# Reading an antibody interface on ribosomal protein uS5

The surface this antibody covers on bacterial small ribosomal subunit protein uS5 takes in a highly charged loop near the N-terminus, the strand that follows, a lysine-rich loop and parts of nearby helices. The binder is an Fv, with each chain numbered sequentially as shown. All structures and changes in binding described here come from computation, not experiment.

Target sequence: MRRMIRKNTRIKDEFDSKLLDLARVSHTRAGGKKIRFRAVMVIGNKKGKVGVASASGLDVAAAIGKATRLAKKKAIEVPTINETIPHEVFAKFSSAKVLLKPQKKGRGLVAGGTVRVICSLAGIKNISSKVLGTTRNKLNNAMAVIKALKQLKTRN

Starting design: VH: DVQLVESGGGLVQPGGSRKLSCSASGFYIIIRKMHWVRQAPEKGLEWVAYIEQVDNETYYADTVKGRFTISRDDPKNTLFLQMTSLRSEDTAMYYCVRDFDSLIDEGGNFWGQGTTLTVSS VL: DIVMTQATSSVPVTPGESVSISCRSSKSLKNSSGDDLLYWFLQRPGQSPQLLIYRASNRVSGVPDRFSGSGSGTAFTLTISRLEAEDVGVYYCMQDLFYPITFGAGTKLELK

Computed backbone of the complex, before any changes:
Amino acid sequence: MRRMIRKNTRIKDEFDSKLLDLARVSHTRAGGKKIRFRAVMVIGNKKGKVGVASASGLDVAAAIGKATRLAKKKAIEVPTINETIPHEVFAKFSSAKVLLKPQKKGRGLVAGGTVRVICSLAGIKNISSKVLGTTRNKLNNAMAVIKALKQLKTRN
Amino acid sequence: DVQLVESGGGLVQPGGSRKLSCSASGFYIIIRKMHWVRQAPEKGLEWVAYIEQVDNETYYADTVKGRFTISRDDPKNTLFLQMTSLRSEDTAMYYCVRDFDSLIDEGGNFWGQGTTLTVSS
Amino acid sequence: DIVMTQATSSVPVTPGESVSISCRSSKSLKNSSGDDLLYWFLQRPGQSPQLLIYRASNRVSGVPDRFSGSGSGTAFTLTISRLEAEDVGVYYCMQDLFYPITFGAGTKLELK
């Protein structure tokens, strides 16, 4: 059989990953229970790239692996100025609503939960947020953050 | 808490085989870069092998190519080093190592306590 | 292979002094993003190595601020100010830009 491919190249994968949510899902009927796992992954390089995705699999590792590959494919570029975002943005995704505001250098991440994870992985050092929706759905909140970050524009 | 526990070392004759294991807890090894690093008695550190996150791509030091195989069992959260054609110069403490760089986690790098392999007649 | 050179193998030290340990690479360690992929580890006697500094100058959380990394490209320095007795051990530099990943030979700090 062919041997493992050896790469004498520079290390190129700079993404780190965070498991945002993991759920065990059972389906009944049609001949018994089926157990699947659903993972929500955030990936980022702390230099402006961040991605979020959800995937299912027959075991935890399969769900995580699939979600990670999909999150890398969906990754976006987030512009930053002075270690913060260039301007205030708002987005809604399903019932999730998020407002992101630039913050002065040294203020840190004034954000919790899902917003904190995504901004940290994007390399945003100073930002504040308000989660304005009532949903606890971590994927929907993450998607609202991504949608807000996609709206960012740079200007001189 | 992150833990890495190596096992499977011991005494082996030259030309023999041995499989080292590293049981991981507190994180999922599929999303981390995992390495084996060894240290011969009273010597420095030598990188041995690496397995890429998710994609299972592997890399080896020239000194072990063709003899050692790194692998993992993602459902069991366990890393392996299969060693064959062992030589006396493979005698070392073998460390299981998570990442050398973490972009999200300030404590991203982590070393197990090691397992000792002795290759001697 | 990238050769990592720590010219000094051993340094006798006294608590309270400042010590610098050098590391030189045979090739630039700067990646396309402008980061230097150079890492410093301490191995205390009888212990596993511990990462102190990542990407040349960033201190790992929980590492005392008396440890600092500097340098770029091919030349790097770890500086320990106000050295404490617990800082004795072997210090290794490592590069993680090129395969194979390579370590320096180590610099041992030992009490006089």

Each mutant is built on, and compared with, the best design so far, called the incumbent.

## 1. Heavy-chain D55P and Y59V

Q: In CDR-H2, Asp55 grazes target Arg69 and Tyr59 grazes target Thr9. What follows from D55P with Y59V?

A: Predicted affinity is far lower, and the starting design stays. The mutant has no reliable pose, so its contacts cannot be read. Proline may distort the loop, but either mutation could be responsible.

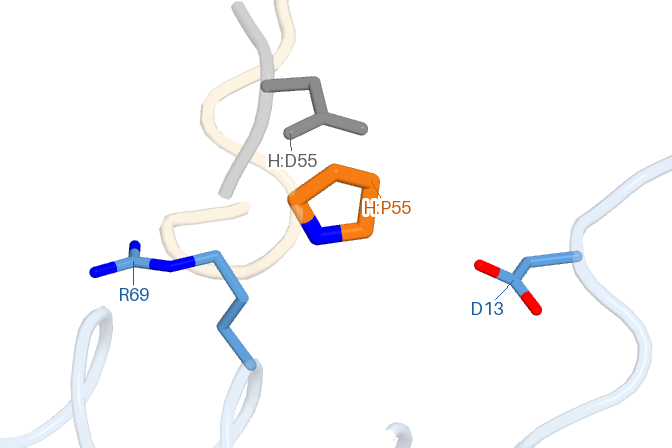
Heavy-chain D55P with target Asp13 and Arg69; close-ups show the old side chain in gray, the new one in orange and target residues in blue. In every panel, a dashed line is a polar contact in that particular model; a bond that most other predictions lack is treated as absent in the text.

## 2. Heavy-chain D55E and I104F

Q: Asp55 only brushes target Arg69, while Ile104 in CDR-H3 rests against target Lys18 and Leu121. How do D55E and I104F fare together?

A: The mutant outperforms in silico and becomes the incumbent. Glu55 still only brushes Arg69, but Phe104 extends its packing to target Asp16. Heavy-chain Tyr59 gains a hydrogen bond to target Arg10, and light-chain Arg55 a salt bridge to target Glu14. The broader ring plausibly fills its site better, although this pair cannot apportion credit.

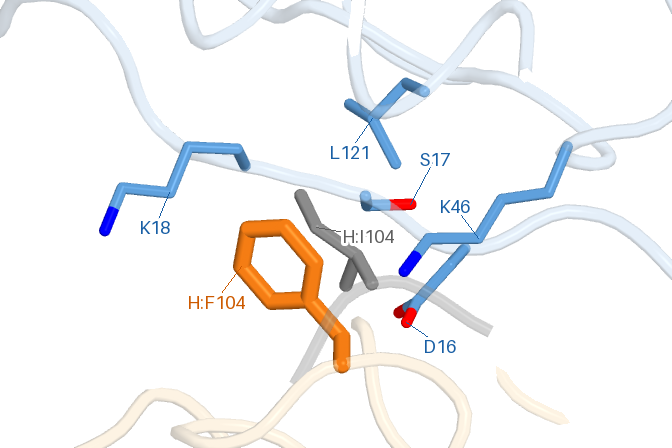
Heavy-chain I104F with target Asp16, Ser17, Lys18, Lys46 and Leu121.

## 3. Heavy-chain E57T

Q: Glu57 in CDR-H2 forms a salt bridge with target Arg10. What does E57T do?

A: It brings a predicted loss and is dropped. Thr57 makes no lasting contact, and heavy-chain Tyr59 also loses its bond to Arg10. New backbone bonds between CDR-L3 and the target's N-terminal loop apparently do not compensate. Threonine probably lacks the reach and charge to hold the arginine.

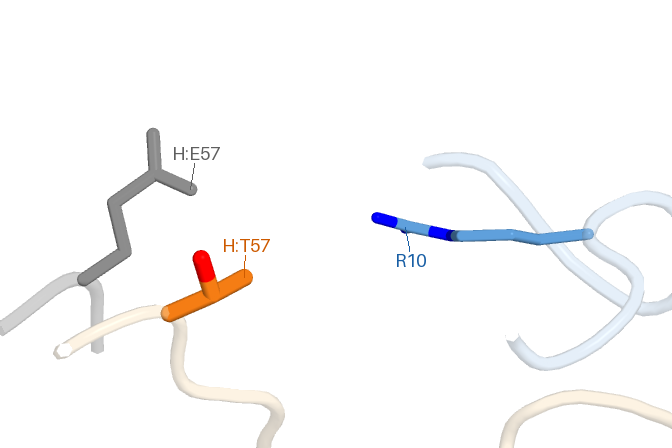
Heavy-chain E57T with target Arg10.

## 4. Heavy-chain K33Q and Y59F

Q: Lys33 in CDR-H1 hydrogen-bonds to the backbone of target Asp13, though it lies near the like charge of target Lys12. Tyr59 packs against and hydrogen-bonds to target Arg10. What happens with K33Q and Y59F?

A: The predicted loss is large, so the incumbent stands. Gln33 merely skims Lys12, Phe59 has no stable contact, and heavy-chain Gln53 loses its bond to the backbone of target Phe15. Losing polar anchors at both positions seems to outweigh any relief of charge repulsion.

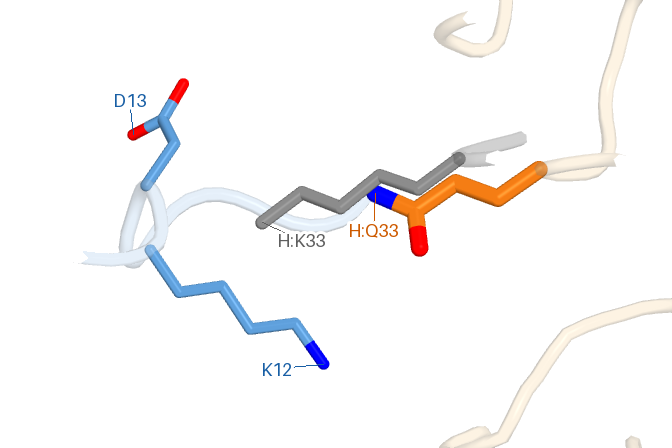
Heavy-chain K33Q with target Lys12 and Asp13.

## 5. Heavy-chain D101N

Q: Asp101 in CDR-H3 has no persistent contact with the target. Does D101N matter?

A: Predicted affinity is higher, and the mutation is kept. The backbone of Asn101 hydrogen-bonds to target Lys46. Its heavy-chain neighbours engage too: Ser102 bonds to target Asp16 and Leu103 packs against target Ser120, although Tyr59 lets go of target Arg10. Removing a negative charge may let CDR-H3 settle closer to the target's acidic residues.

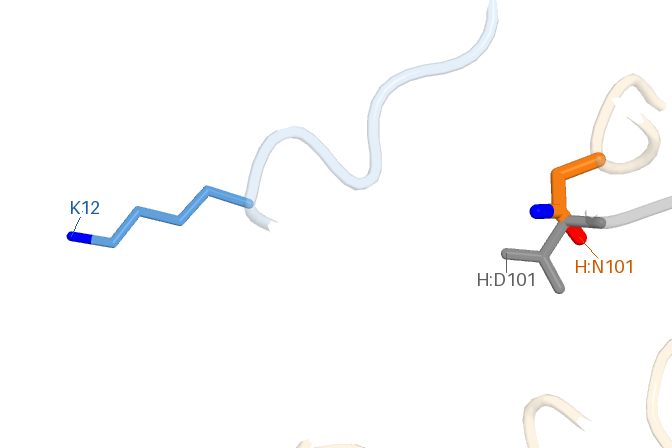
Heavy-chain D101N with target Lys12.

## 6. Heavy-chain F104I

Q: Phe104 now lies against target Asp16, Ser17, Lys18, Val117 and Leu121. What is the effect of F104I, which restores the original residue?

A: The mutant underperforms in silico, so phenylalanine stays. Ile104 reaches only Lys18 and Leu121. Heavy-chain Arg32 loses its salt bridge to Asp16, and heavy-chain Leu103 leaves target Ser120. Because this mutation comes alone, it supports the idea that a broad ring suits this site between strand and helix.

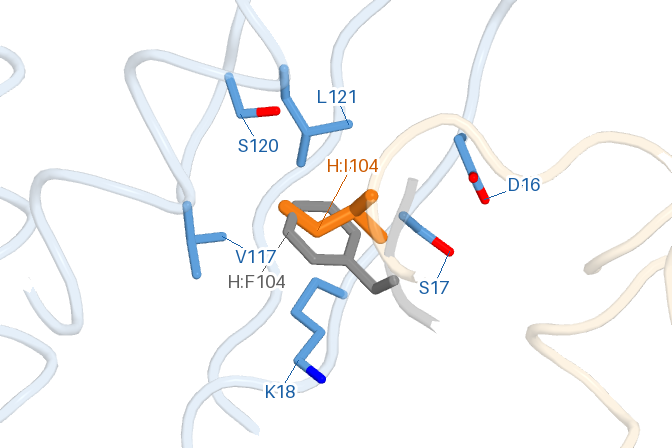
Heavy-chain F104I with target Asp16, Ser17, Lys18, Val117, Ser120 and Leu121.

## 7. Heavy-chain S102G and light-chain Y99R

Q: Heavy-chain Ser102 hydrogen-bonds to target Asp16. Light-chain Tyr99, in CDR-L3, lightly touches target Lys7, Asn8 and Thr9. How does the model rate S102G with Y99R?

A: By the model, this mutant is less likely to bind, and it is set aside. Arg99 pairs its backbone with Thr9 and packs against target Ile11, but Gly102 loses hold of the target. The missing hydroxyl could be the cost, as could an arginine beside an already basic stretch.

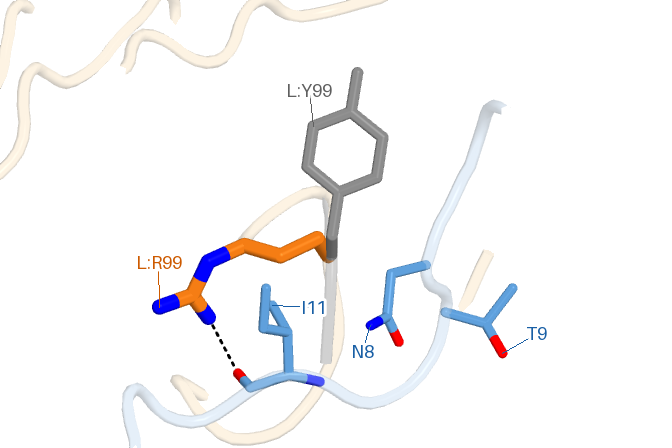
Light-chain Y99R with target Asn8, Thr9 and Ile11, the old binder overlaid on the new pose.

## 8. Light-chain F98Y

Q: Phe98 in CDR-L3 leans on target Asn8. What comes of adding a hydroxyl through F98Y?

A: Predicted affinity is essentially unchanged, and the incumbent remains. Tyr98 leans on target Arg10 instead. The ring appears to trade one partner for a comparable one.

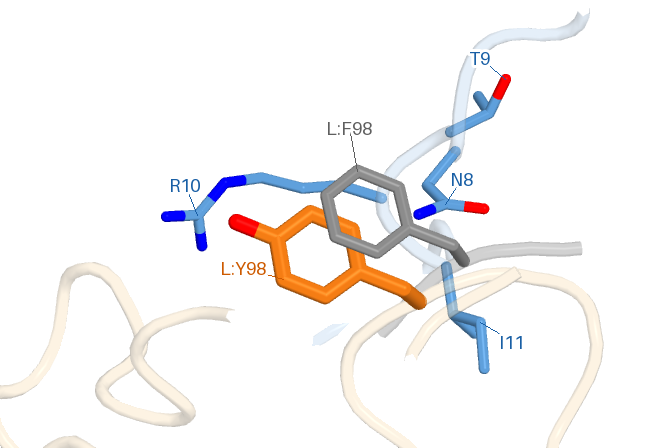
Light-chain F98Y with target Asn8, Thr9, Arg10 and Ile11.

## 9. Heavy-chain R32N and light-chain S33Q

Q: Heavy-chain Arg32 forms a salt bridge with target Asp16 and bonds to the backbone of target Ser17. Light-chain Ser33, in CDR-L1, bonds to target Glu14 and touches target Lys47. Where do R32N and S33Q lead?

A: They lead to a predicted loss, and neither is kept. Gln33 finds the backbone of target Asn45 and packs against target Lys46, but Asn32 holds nothing steadily. The bond from heavy-chain Ser102 to Asp16 also goes, as does the salt bridge from heavy-chain Glu55 to target Arg69. Leaving Asp16 without these partners is a plausible cause, though the mutations are not separated.

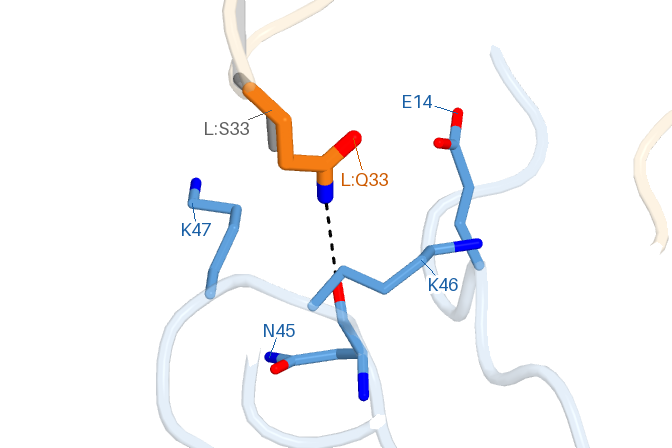
Light-chain S33Q with target Glu14, Asn45, Lys46 and Lys47, the old binder overlaid on the new pose.

## 10. Heavy-chain Y59H

Q: In the incumbent, Tyr59 has no lasting target contact. What does Y59H change?

A: The mutant performs about equally in silico and is not adopted. His59 is just as detached, and heavy-chain Val54 slips off target Gly65. In this pose, position 59 seems to contribute little.

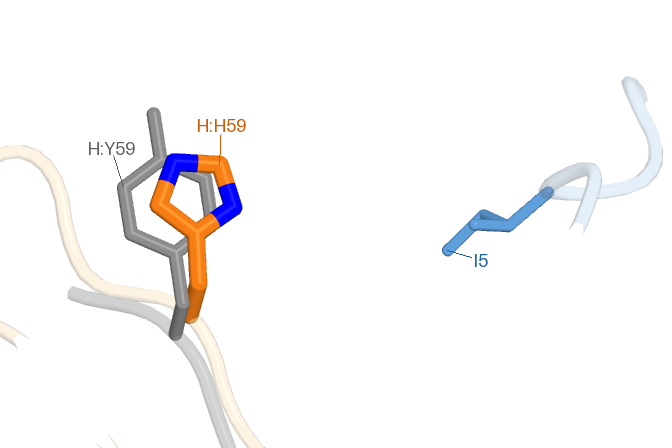
Heavy-chain Y59H with target Ile5.

## 11. Light-chain F98Y and Y99V

Q: Phe98 rests on target Asn8, and Tyr99 skims target Lys7, Asn8 and Thr9. What results from combining F98Y with Y99V?

A: The result is a predicted gain, and both mutations enter the incumbent. Tyr98 packs against target Thr9 and Ile11. Val99 pairs its backbone with target Arg10 and packs against target Lys12. Heavy-chain Lys33 gains a salt bridge to target Asp13 and a bond to the backbone of target Phe15.

Since F98Y alone made little difference, valine or the combination probably matters. A compact, branched side chain that favors extended backbones may help CDR-L3 lie alongside the target loop.

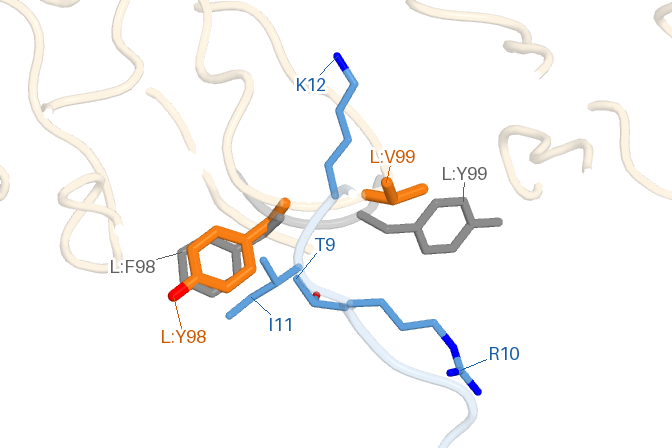
Light-chain Y99V and F98Y with target Thr9, Arg10, Ile11 and Lys12, the old binder overlaid on the new pose.

## 12. Heavy-chain S102D and light-chain D96Y

Q: Heavy-chain Ser102 bonds to target Asp16, while light-chain Asp96 in CDR-L3 packs against target Lys12 and forms a salt bridge with it. How does S102D with D96Y compare?

A: Predicted affinity is lower, and the pair is discarded. The pose shifts: Asp102 sits near the like charge of target Glu14, and Tyr96 lies against target Ile11 and Glu14. Heavy-chain Tyr28 leaves target Leu19 and Leu22. Both the added repulsion and the lost salt bridge probably hurt.

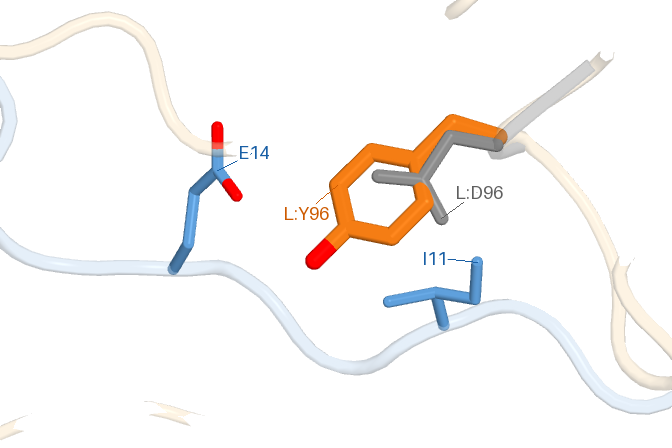
Light-chain D96Y with target Ile11 and Glu14, the old binder overlaid on the new pose.

## 13. Light-chain L97A

Q: Leu97 in CDR-L3 meets target Lys12 through a backbone-to-backbone hydrogen bond. What happens when L97A trims the side chain?

A: The mutant underperforms in silico, and leucine is retained. The backbone of Ala97 pairs with target Ile11 instead. Heavy-chain Tyr28 and Ile30 lose their packing against target Leu22 and Ala61, respectively. Leucine may help set the loop's alignment even though its bond uses only backbone atoms.

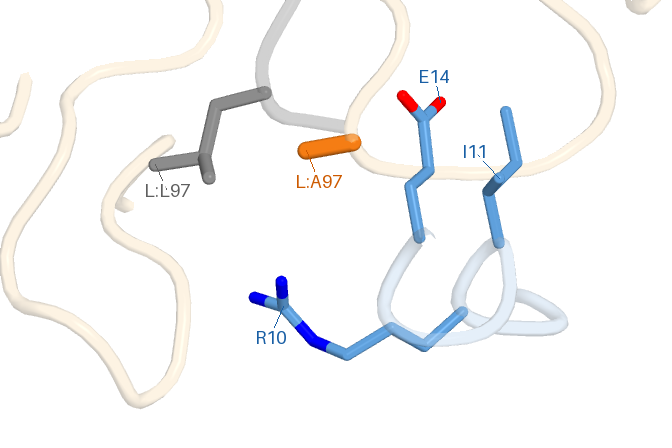
Light-chain L97A with target Arg10, Ile11 and Glu14.

## 14. Heavy-chain F104Q and light-chain V99E

Q: Heavy-chain Phe104 covers target Asp16, Ser17, Lys18, Val117 and Leu121. Light-chain Val99 pairs with the backbone of target Arg10 and touches target Lys12. What do F104Q and V99E do?

A: The mutant is much less likely to bind, by the model, and the incumbent holds. Glu99 keeps valine's contacts, but Gln104 disengages, and heavy-chain Arg32 loses Asp16 and Ser17. New salt bridges elsewhere do not appear to make up for this. The contacts point toward the missing ring, consistent with F104I, though V99E may contribute.

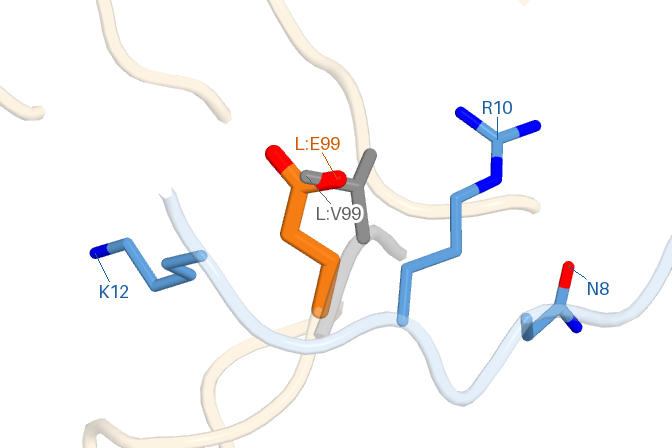
Light-chain V99E with target Asn8, Arg10 and Lys12.

## 15. Light-chain L97P and Y98F

Q: Leu97 pairs with the backbone of target Lys12, and Tyr98 packs against target Thr9 and Ile11. What is the verdict on L97P with Y98F?

A: Predicted affinity is lower, so neither is carried forward. Pro97 pairs with Ile11, Phe98 moves to target Asn8 and Arg10, and heavy-chain Lys33 loses its salt bridge to target Asp13. The backbone slip echoes L97A, suggesting that replacing leucine misaligns the loop, but Y98F may share responsibility.

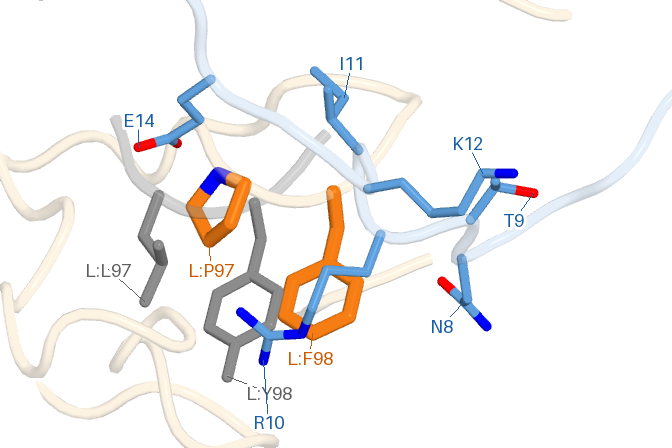
Light-chain Y98F and L97P with target Asn8, Thr9, Arg10, Ile11, Lys12 and Glu14.

## 16. Heavy-chain S102H and light-chain D35Y

Q: Heavy-chain Ser102 hydrogen-bonds to target Asp16, and light-chain Asp35 in CDR-L1 just reaches target Lys125. How do S102H and D35Y perform?

A: They bring a large predicted loss and are dropped. His102 makes no stable contact, while Tyr35 still only grazes Lys125. Heavy-chain Ile31 loses target Ser17 and Ile64. Histidine may be too bulky for serine's place, although removing an acid near Lys125 could also matter.

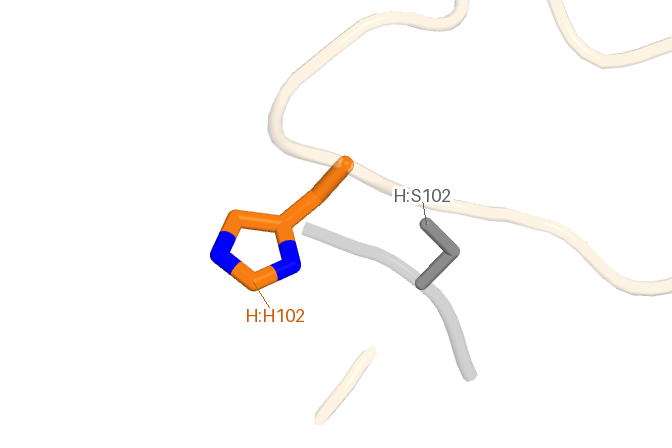
Heavy-chain S102H, the old binder overlaid on the new pose, with no target residue near enough to draw.

## 17. Light-chain V99T

Q: Val99 pairs with the backbone of target Arg10 and packs against target Lys12. What does the similarly shaped threonine do in V99T?

A: The mutant underperforms in silico, and valine stays. Thr99 only brushes target Asn8 and Thr9, and heavy-chain Lys33 loses its salt bridge to target Asp13. Swapping a methyl for a hydroxyl may weaken packing along the lysine's carbon chain. Glu99 kept these contacts, however, so polarity alone is not the explanation.

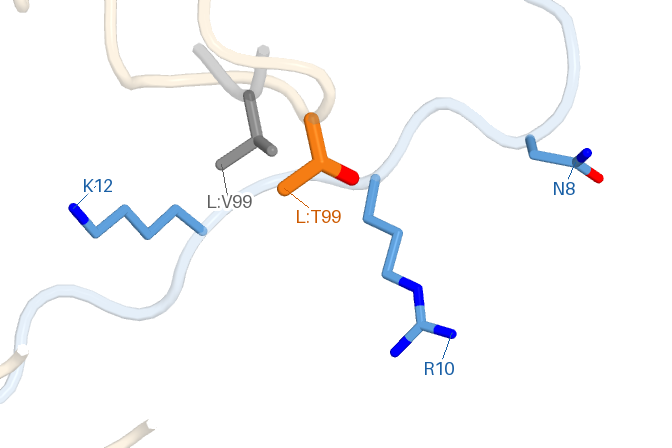
Light-chain V99T with target Asn8, Arg10 and Lys12.

## The resulting design

The best design overall is mutant 11, carrying heavy-chain D55E, D101N and I104F with light-chain F98Y and Y99V. Its predicted affinity is far higher than that of the starting design, and its interface is modelled with confidence.

Final design: VH: DVQLVESGGGLVQPGGSRKLSCSASGFYIIIRKMHWVRQAPEKGLEWVAYIEQVENETYYADTVKGRFTISRDDPKNTLFLQMTSLRSEDTAMYYCVRDFNSLFDEGGNFWGQGTTLTVSS VL: DIVMTQATSSVPVTPGESVSISCRSSKSLKNSSGDDLLYWFLQRPGQSPQLLIYRASNRVSGVPDRFSGSGSGTAFTLTISRLEAEDVGVYYCMQDLYVPITFGAGTKLELK

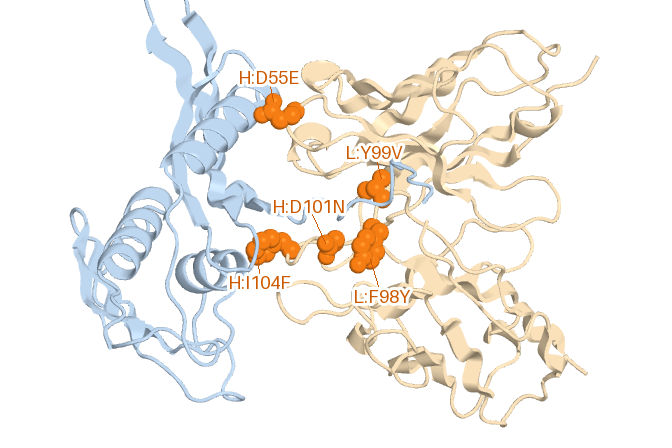
The final complex, with the target in pale blue, the binder in pale orange and side chains that differ from the start as orange spheres.

## What this target wants from a binder

The predictions favor an aromatic ring at heavy-chain 104, spanning the target's Asp16 to Lys18 strand and helical Val117 and Leu121. Nearby, they favor neutral Asn101 over aspartate. Heavy-chain Tyr28, Ile30 and Ile31 supply further hydrophobic packing around target Ile64, though they are never mutated here.

The target's acidic residues appear to want positive charges and hydrogen-bond donors: heavy-chain Lys33 for Asp13, and heavy-chain Arg32 and the small Ser102 for Asp16. Target Lys12 is met by acids, light-chain Asp96 and heavy-chain Asp99, and target Arg69 by heavy-chain Glu55. These preferences are less certain, since the mutations probing them all come in pairs.

Along the target's N-terminal loop, the predictions favor light-chain Leu97 and Val99 pairing with the backbones of Lys12 and Arg10, with an aromatic residue between them. They argue against shrinking heavy-chain 104, shortening heavy-chain Glu57 to threonine, placing an acid at heavy-chain 101 or 102, and making even modest substitutions that shift the backbone pairing of CDR-L3.